The target is an N-acetyltransferase domain-containing protein.

Target sequence: MYLTTERLKINRLHNTDWPLFQRLHQDPRTMEWIGDVPDDDDLQQRFTSRLAPWLKTSFHMLCVVLTVKATGEAIGMMGVNAEWKPYAQAEIGYTLLPHVCGQGYGSEALAAVCDFLLNECEFHKLKASVVEGNWASRRILEKNGFLLEGTLRDNYLLRGEWVNDWVFGRLNARA

Starting minibinder sequence: MTETQKEFIEDAINMAEAVVPVGLKDLGWVYNFVQANIDQAASDEAKEDYTVFAKAFEETLKRLLEEKAAQ

Modelled complex:
């Protein structure tokens, strides 16, 4: 799987991406809205599992790396959890390095990945969850045609505090 | 060989290259991944794709471990 946009290359995770994977998962700024930093063995196992062959029917996460064409810099990742059975749905997440936020890269990448999932894979519905208050991520979703479907109160603990989740969905226009 | 099988072989090599440097800690996960996907395959084609992956992974793993032992 290989996607391109105006400014980005989007490729599947490769074993040489371990430093980026660590940086995204061990930087408090990138983990601010996501969760606690995993220990080294747990992080390694997550990384290894994301290298495994992926099909739309897979149970493990598809992980892609976002690279700026002009500089060659890897700036973030997107993950997809397919729920092909029974209703052809997929959940999407994304994380960018802090210094590249606010430049439209997240929205640009999400547009390409959504096109792949809706048109090539033919998923019926895409879903995403965002911790309440993460307006930057919410704006990316809304620009990509996701609609807010609800707020899950006290949905999980983030650094010892109960947080609410905004739940978003986007339906495939190919009904 | 299909395009899916070529991609699975590439993934097998990539995974073996990731697992060897960390002392094979994740080898159990890979074994379980292969077994589950062969057992749950929706078609003979899918079962063959995961069999191709497993063979390529084992061959690459064996080669890399032999190279490491020779250093």
């Amino acid at each position: 799987m290989y996607l391109t946009t105006e400014r980005l290359k989007i490729n599947r995770l490769h074993n040489t991406d371990w430093p980026l994977f660590q940086r995204l998962h061990q930087d408090p700024r990138t983990m601010e809205w996501i969760g606690d930093v995993p220990d080294d063995d747990d992080l390694q196992q997550r990384f290894t599992s994301r290298l495994a062959p992926w099909l739309k029917t897979s149970f493990h996460m598809l992980c892609v790396v976002l690279t700026v064409k002009a500089t060659g810099e890897a700036i973030g990742m997107m993950g997809v959890n397919a729920e092909w059975k029974p209703y052809a749905q997929a959940e999407i997440g994304y994380t960018l390095l802090p210094h590249v936020c606010g430049q439209g890269y997240g929205s640009e990448a999400l547009a390409a990945v959504c096109d792949f999932l809706l048109n090539e894979c033919e998923f019926h519905k895409l879903k995403a969850s965002v911790v309440e208050g993460n307006w930057a991520s919410r704006r990316i979703l809304e620009k990509n045609g996701f609609l807010l479907e609800g707020t899950l109160r006290d949905n999980y603990l983030l650094r010892g505090e109960w947080v609410n989740d905004w739940v978003f969905g986007r339906l495939n226009a190919r009904a | 060989m299909t395009e899916t099988q070529k991609e699975f072989i590439e993934d097998a090599i990539n995974m073996a290259e990731a697992v060897v440097p960390v002392g094979l800690k994740d080898l159990g996960w890979v074994y379980n991944f292969v077994q589950a996907n062969i057992d749950q395959a929706a078609s003979d084609e899918a079962k063959e794709d995961y069999t191709v992956f497993a063979k390529a992974f084992e061959e690459t793993l064996k080669r890399l471990l032999e190279e490491k032992a020779a250093q």

All complexes described here were modeled, and the binding outcomes drawn from them are predictions rather than measurements.

The first step made Glu17Asp + Phe53Met in the starting binder, where Glu17 in helix 1 hydrogen-bonded to target Asn15 and Phe53 in helix 3 rested on target Pro53. The pair was predicted to be severely damaging. No reliable binding mode emerged, so the cause was uncertain, though a shorter acid might not reach Asn15 and methionine has no flat ring to lay against a proline.

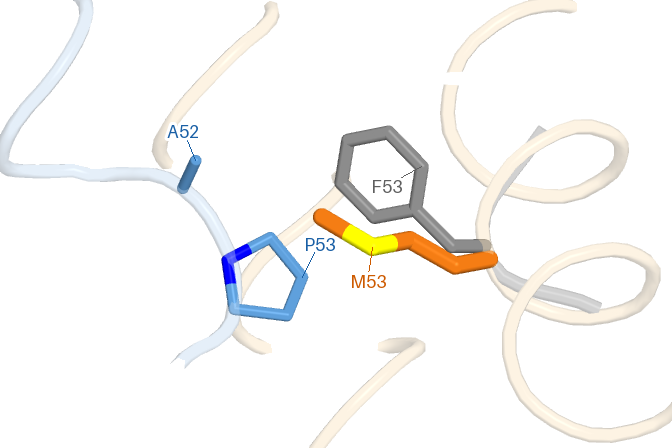
Phe53Met, overlaid on the starting pose beside target Ala52 and Pro53, with the old side chain gray, the new one orange and target residues blue. Throughout, dashed lines are the polar contacts of just the one model drawn; some don't hold up in repeat predictions, and the text doesn't count them.

Step two, again on the starting design, was Glu17Tyr + Val22Leu. Glu17 had its bond to target Asn15, and Val22, at the end of helix 1, lay against target Gln44. This variant was predicted to bind better and became the current lead. Tyr17 only grazed Asn15, but Leu22 reached target Trp18 as well as Gln44, and binder Leu24 settled onto target Gln45 and Thr48. The added nonpolar packing probably outweighed the polar contacts lost, including a salt bridge from binder Lys25 to target Asp41.

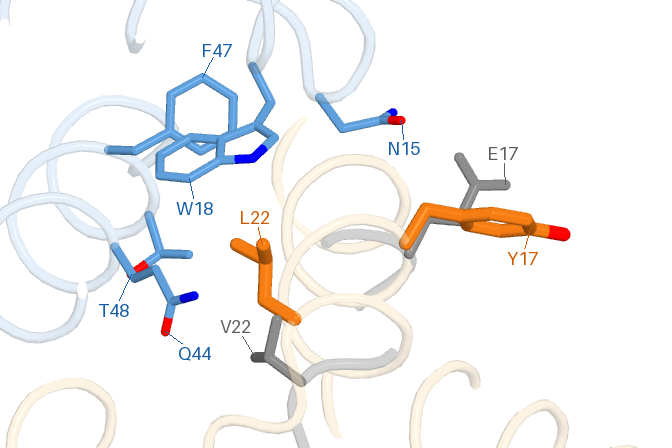
Val22Leu and Glu17Tyr with target Asn15, Trp18, Gln44, Phe47 and Thr48.

Next came Asp11Glu + Ala18Val + Phe53Met. In helix 1, Asp11 formed a salt bridge with target Arg12, and Ala18 lightly touched target Asn15, Phe47, Thr48 and Leu51; both Asp11 and Phe53 met target Pro53. Predicted binding was worse, and the mutations were dropped. Glu11 kept the bridge, Val18 packed more closely and Met53 stayed on the proline. Binder Phe33 left that proline but gained other partners, so the contacts offered no clear explanation.

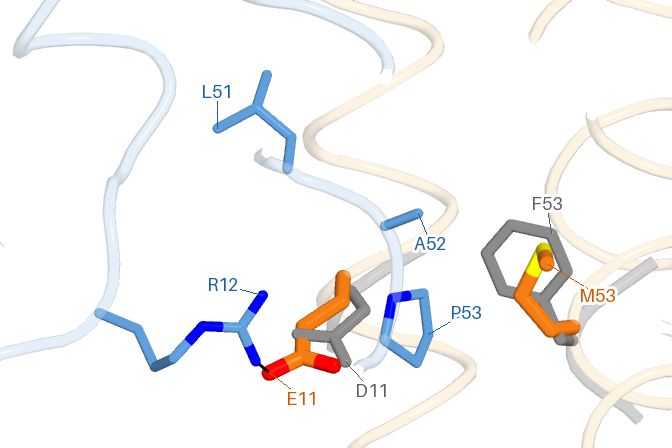
Asp11Glu and Phe53Met near target Arg12, Leu51, Ala52 and Pro53.

In step four, Thr2Asp + Tyr17Glu + Tyr31Ser replaced the tyrosine grazing target Asn15 and two binder residues with no lasting target contact. The set was predicted to be tolerated, with no real gain, and the current lead stood. Glu17 recovered its hydrogen bond to Asn15, and binder Asn14 gained a backbone bond to the same residue, while Asp2 and Ser31 stayed clear. Such bonds may earn little where water competes for them.

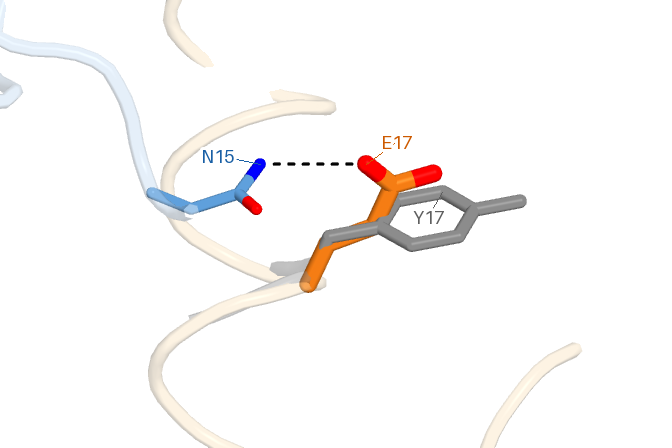
Tyr17Glu beside target Asn15.

Step five combined Tyr17Glu + Gly23Asn + Ile38Val. Tyr17 was in marginal contact with target Asn15, whereas Gly23, in the loop after helix 1, and Ile38, in helix 2, had no steady partner on the target. The combination was predicted to be strongly advantageous and became the current lead. Glu17 and Asn23 merely brushed target Asn15 and Gln44, respectively, but binder Leu22 gained packing on target Phe47 and a backbone hydrogen bond to Gln44. Binder Asn14 again added its backbone bond, and binder Phe33 left target Pro53. Replacing a flexible glycine may have steadied the loop and seated Leu22, although no mutation was tested alone.

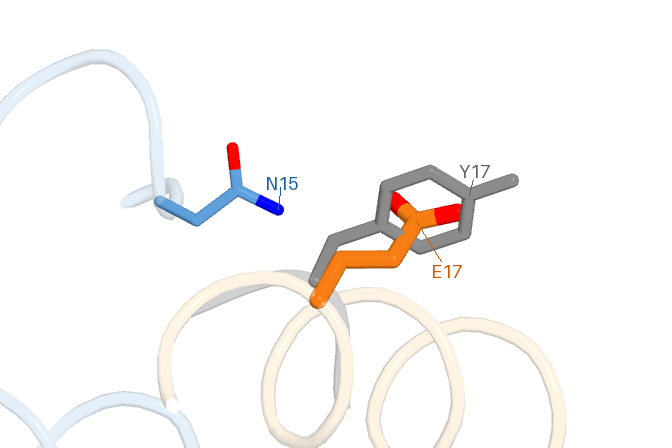
Tyr17Glu and the neighboring target residue Asn15.

The sixth step, Phe8Ile + Ala18Glu, altered helix 1, where Phe8 covered target Pro53 and Leu55 and Ala18 sat just within reach of target Asn15, Phe47 and Leu51. The variant was predicted to bind far worse and was set aside. It could not be placed with confidence. A carboxylate forced against nonpolar side chains would plausibly be costly, as might the loss of the aromatic ring.

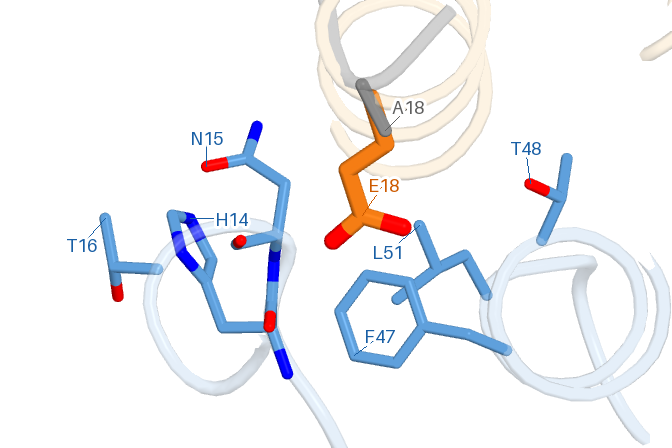
Ala18Glu, superimposed on the current lead's pose among target residues including Asn15, Phe47 and Leu51.

Asp11Ile + Met15Ile + Leu22Ala followed. Asp11 paired with target Arg12, Met15 spanned target Thr48, Leu51 and Ala52, and Leu22 lay against target Trp18 and Phe47. These mutations were predicted to be highly damaging and were not kept. Ile11 still packed but could form no salt bridge, Ile15 retained only Leu51, and Ala22 lost steady contact altogether. Binder Glu7 took over the pairing with Arg12, apparently too little to offset thinner packing along helix 1.

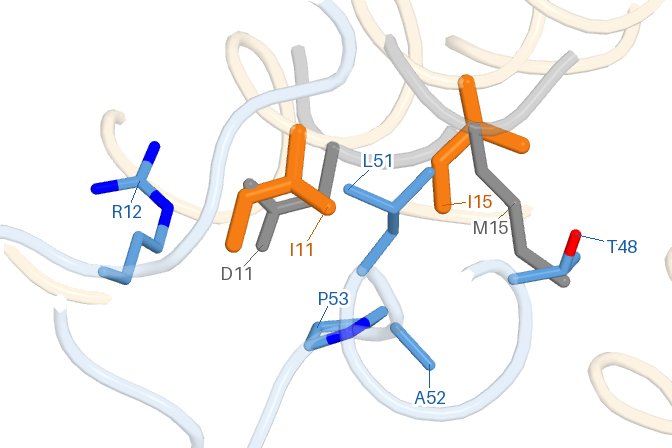
Asp11Ile and Met15Ile with target Arg12, Thr48, Leu51, Ala52 and Pro53.

Step eight was Asn14Asp + Glu17Lys + Gln40Phe. Asn14 made a web of hydrogen bonds with target His14 and Asn15, Glu17 skimmed that same Asn15, and Gln40 in helix 2 leaned on target Phe59. Predicted binding was essentially unchanged, so the current lead stayed. Asp14 preserved most of the web, Lys17 remained peripheral and Phe40 still met Phe59. Aspartate's close match to asparagine in shape probably helped, and position 17 seemed too loosely engaged for its charge to matter much.

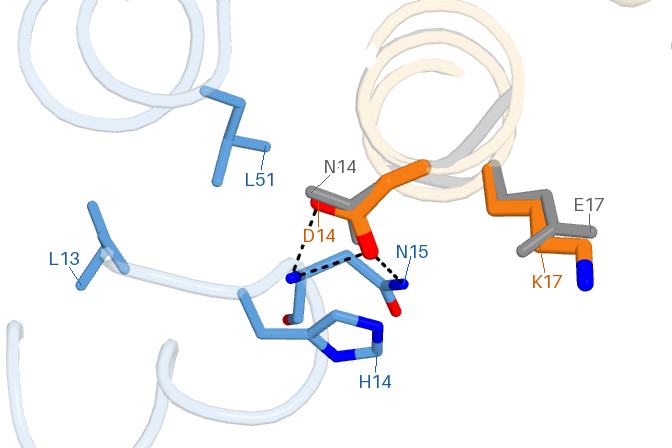
Asn14Asp and Glu17Lys beside target Leu13, His14, Asn15 and Leu51.

The ninth step introduced Asp11Gln + Ala18Glu + Asp26Leu. Asp11 held target Arg12 and Pro53, Ala18 bordered target Phe47 and Leu51, and loop residue Asp26 scarcely reached target Gln45. Far worse binding was predicted, and the variant was discarded. There was no dependable complex to inspect. Both variants carrying Glu18 had fared very poorly, which cast suspicion on a charge there, but neutralizing position 11 could also have contributed.

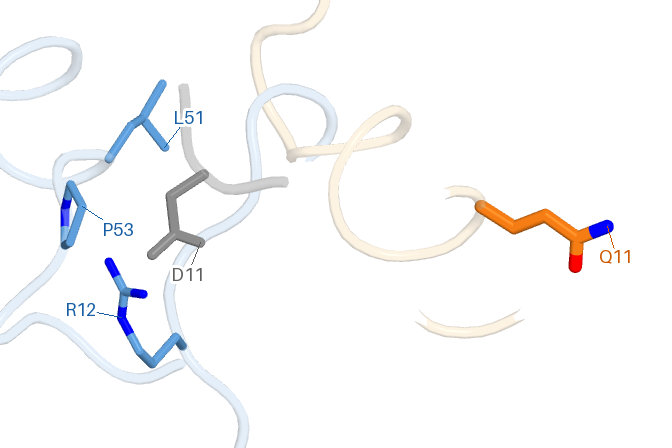
Asp11Gln, overlaid on the current lead's pose near target Arg12, Leu51 and Pro53.

In step ten, Leu22Tyr + Phe33Leu changed the leucine on target Trp18 and Phe47 and the helix 2 ring that contacted target Ser49, Ala52, Phe59 and His60. The pair was predicted to be damaging and went no further. Tyr22 kept Trp18 but lost Phe47 and the backbone bond to target Gln44, while Leu33 held only Ser49. One side chain may have been too bulky for its site and the other too small to span its own.

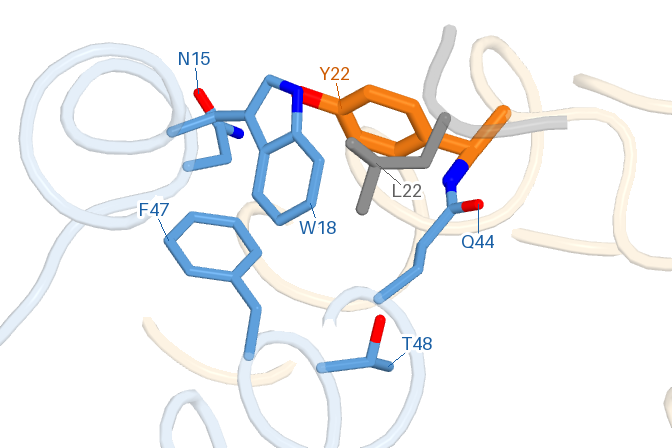
Leu22Tyr among target Asn15, Trp18, Gln44, Phe47 and Thr48.

Then came Glu17Tyr + Tyr50Pro. Glu17 hardly touched target Asn15, whereas Tyr50 in helix 3 packed against target Pro53 and Leu55 and hydrogen-bonded to target Ser58 and the Pro53 backbone. The variant was predicted to bind much worse, leaving the current lead in place. Its docking was unresolved. Because Tyr17 had been present in an earlier lead, the likelier culprit was Pro50, which removes both ring and hydroxyl and tends to disrupt a helix.

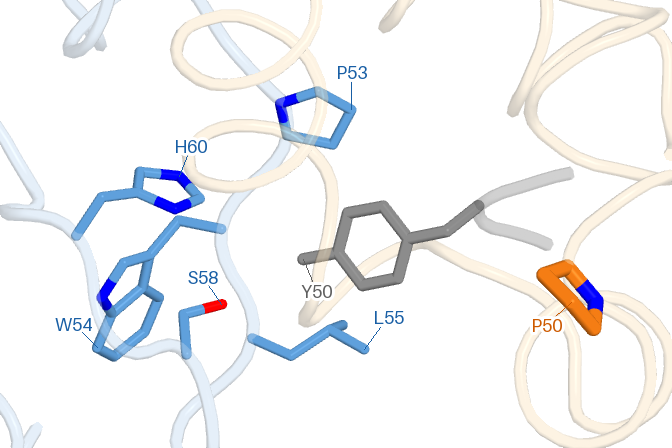
Tyr50Pro, superimposed on the current lead's pose with target Pro53, Trp54, Leu55, Ser58 and His60.

Step twelve made Asp26His + Trp29Tyr. Asp26 lay at the edge of target Gln45, and Trp29 in helix 2 covered target Gln45 and Ser49. The mutations were predicted to be tolerated, but were not carried forward. His26 and Tyr29 both packed against Gln45, and binder Lys25 regained its salt bridge with target Asp41, while binder Leu22 and Leu24 gave up contacts with target Gln44. Gains and losses around the loop seemed to cancel.

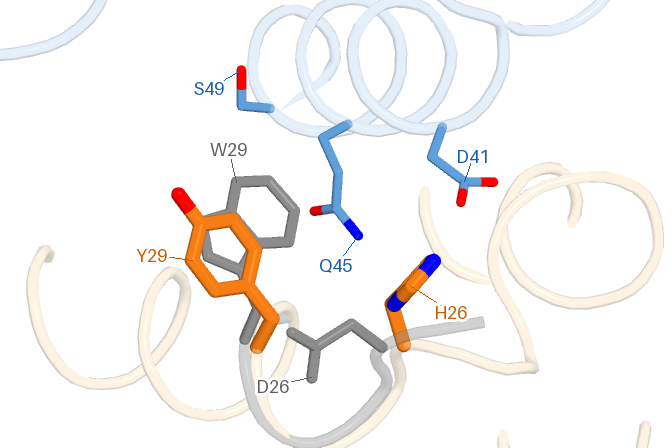
Trp29Tyr and Asp26His with target Asp41, Gln45 and Ser49.

Of the binder residues changed next, in Leu24Ile + Leu27Tyr + Asp39Glu, only Leu24 in the loop steadily engaged the target, at Gln44, Gln45 and Thr48. The predicted effect was neutral, and the current lead was retained. Ile24 kept just Gln44, and the two new helix 2 side chains stayed off the interface. The wider reach of Leu24 therefore appeared dispensable.

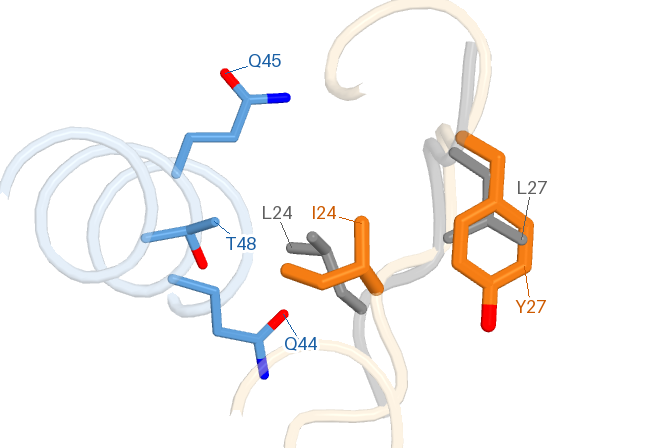
Leu24Ile and Leu27Tyr, shown with target Gln44, Gln45 and Thr48.

Step fourteen, Phe8Leu + Asn14Gln, replaced the ring on target Pro53 and Leu55 and the amide bonded to target His14 and Asn15. This variant was predicted to bind worse and was dropped. Leu8 no longer reached Leu55. Gln14 kept the backbone-mediated bonds and extended to target Leu51, but lost the side-chain bonds to His14 and Asn15. Either reduced nonpolar cover or an amide displaced by one methylene could account for the decline.

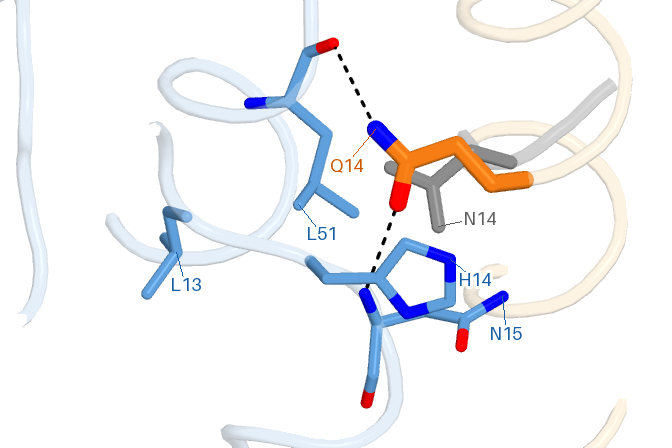
Asn14Gln beside target Leu13, His14, Asn15 and Leu51.

Step fifteen paired Lys25Tyr + Tyr50Gln. Lys25 in the loop made glancing contact with target Asp41, and Tyr50 engaged target Pro53, Leu55 and Ser58. The pair was predicted to be severely damaging and was not adopted. No trustworthy arrangement of the two chains was found. Glutamine suits a helix, so the result suggested that the tyrosine side chain itself mattered, although Tyr25 could not be cleared of blame.

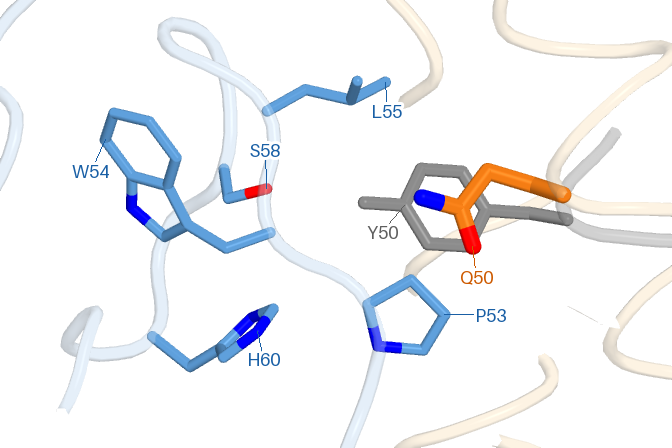
Tyr50Gln, overlaid on the current lead's pose near target Pro53, Trp54, Leu55, Ser58 and His60.

The best design overall was the one from step five, which differed from the start by Val22Leu + Gly23Asn + Ile38Val, position 17 having returned to glutamate. It was predicted to bind far better than the starting design, with a confidently modeled interface.

Final sequence: MTETQKEFIEDAINMAEAVVPLNLKDLGWVYNFVQANVDQAASDEAKEDYTVFAKAFEETLKRLLEEKAAQ

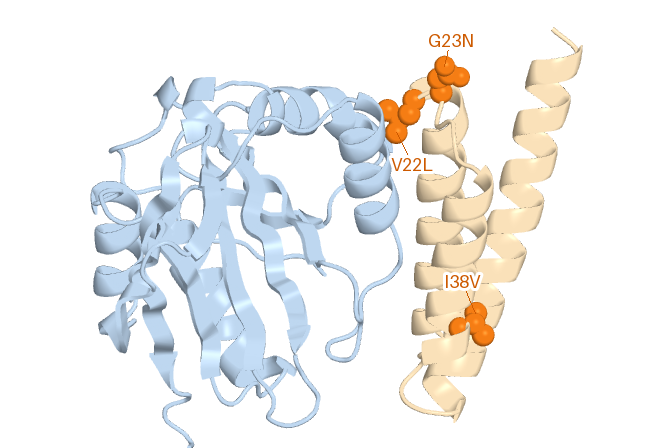
The whole final complex, with the target pale blue, the binder pale orange and the side chains that differ from the start as orange spheres.

Taken together, the predictions favored broad nonpolar packing with a few well-placed polar groups, though mutations always came in sets and each position's role remained an inference. At binder position 22 they favored leucine against target Trp18 and Phe47, best in the company of Asn23 and Val38. They favored aromatic binder residues Phe8, Tyr50 and Phe53 around target Pro53, binder Phe33 against target Phe59 and His60, and binder Met15 across target Thr48, Leu51 and Ala52. The preferred polar side chains were short: aspartate at binder position 11 for target Arg12, and asparagine or aspartate at position 14 for target His14 and Asn15.

Binder positions 17, 24, 26, 29 and 40 accepted some variation. The changes to avoid, by these predictions, were bulk or especially negative charge in place of Ala18, a much smaller or larger residue at position 22, and removal of the aromatic rings at positions 8, 33, 50 and 53.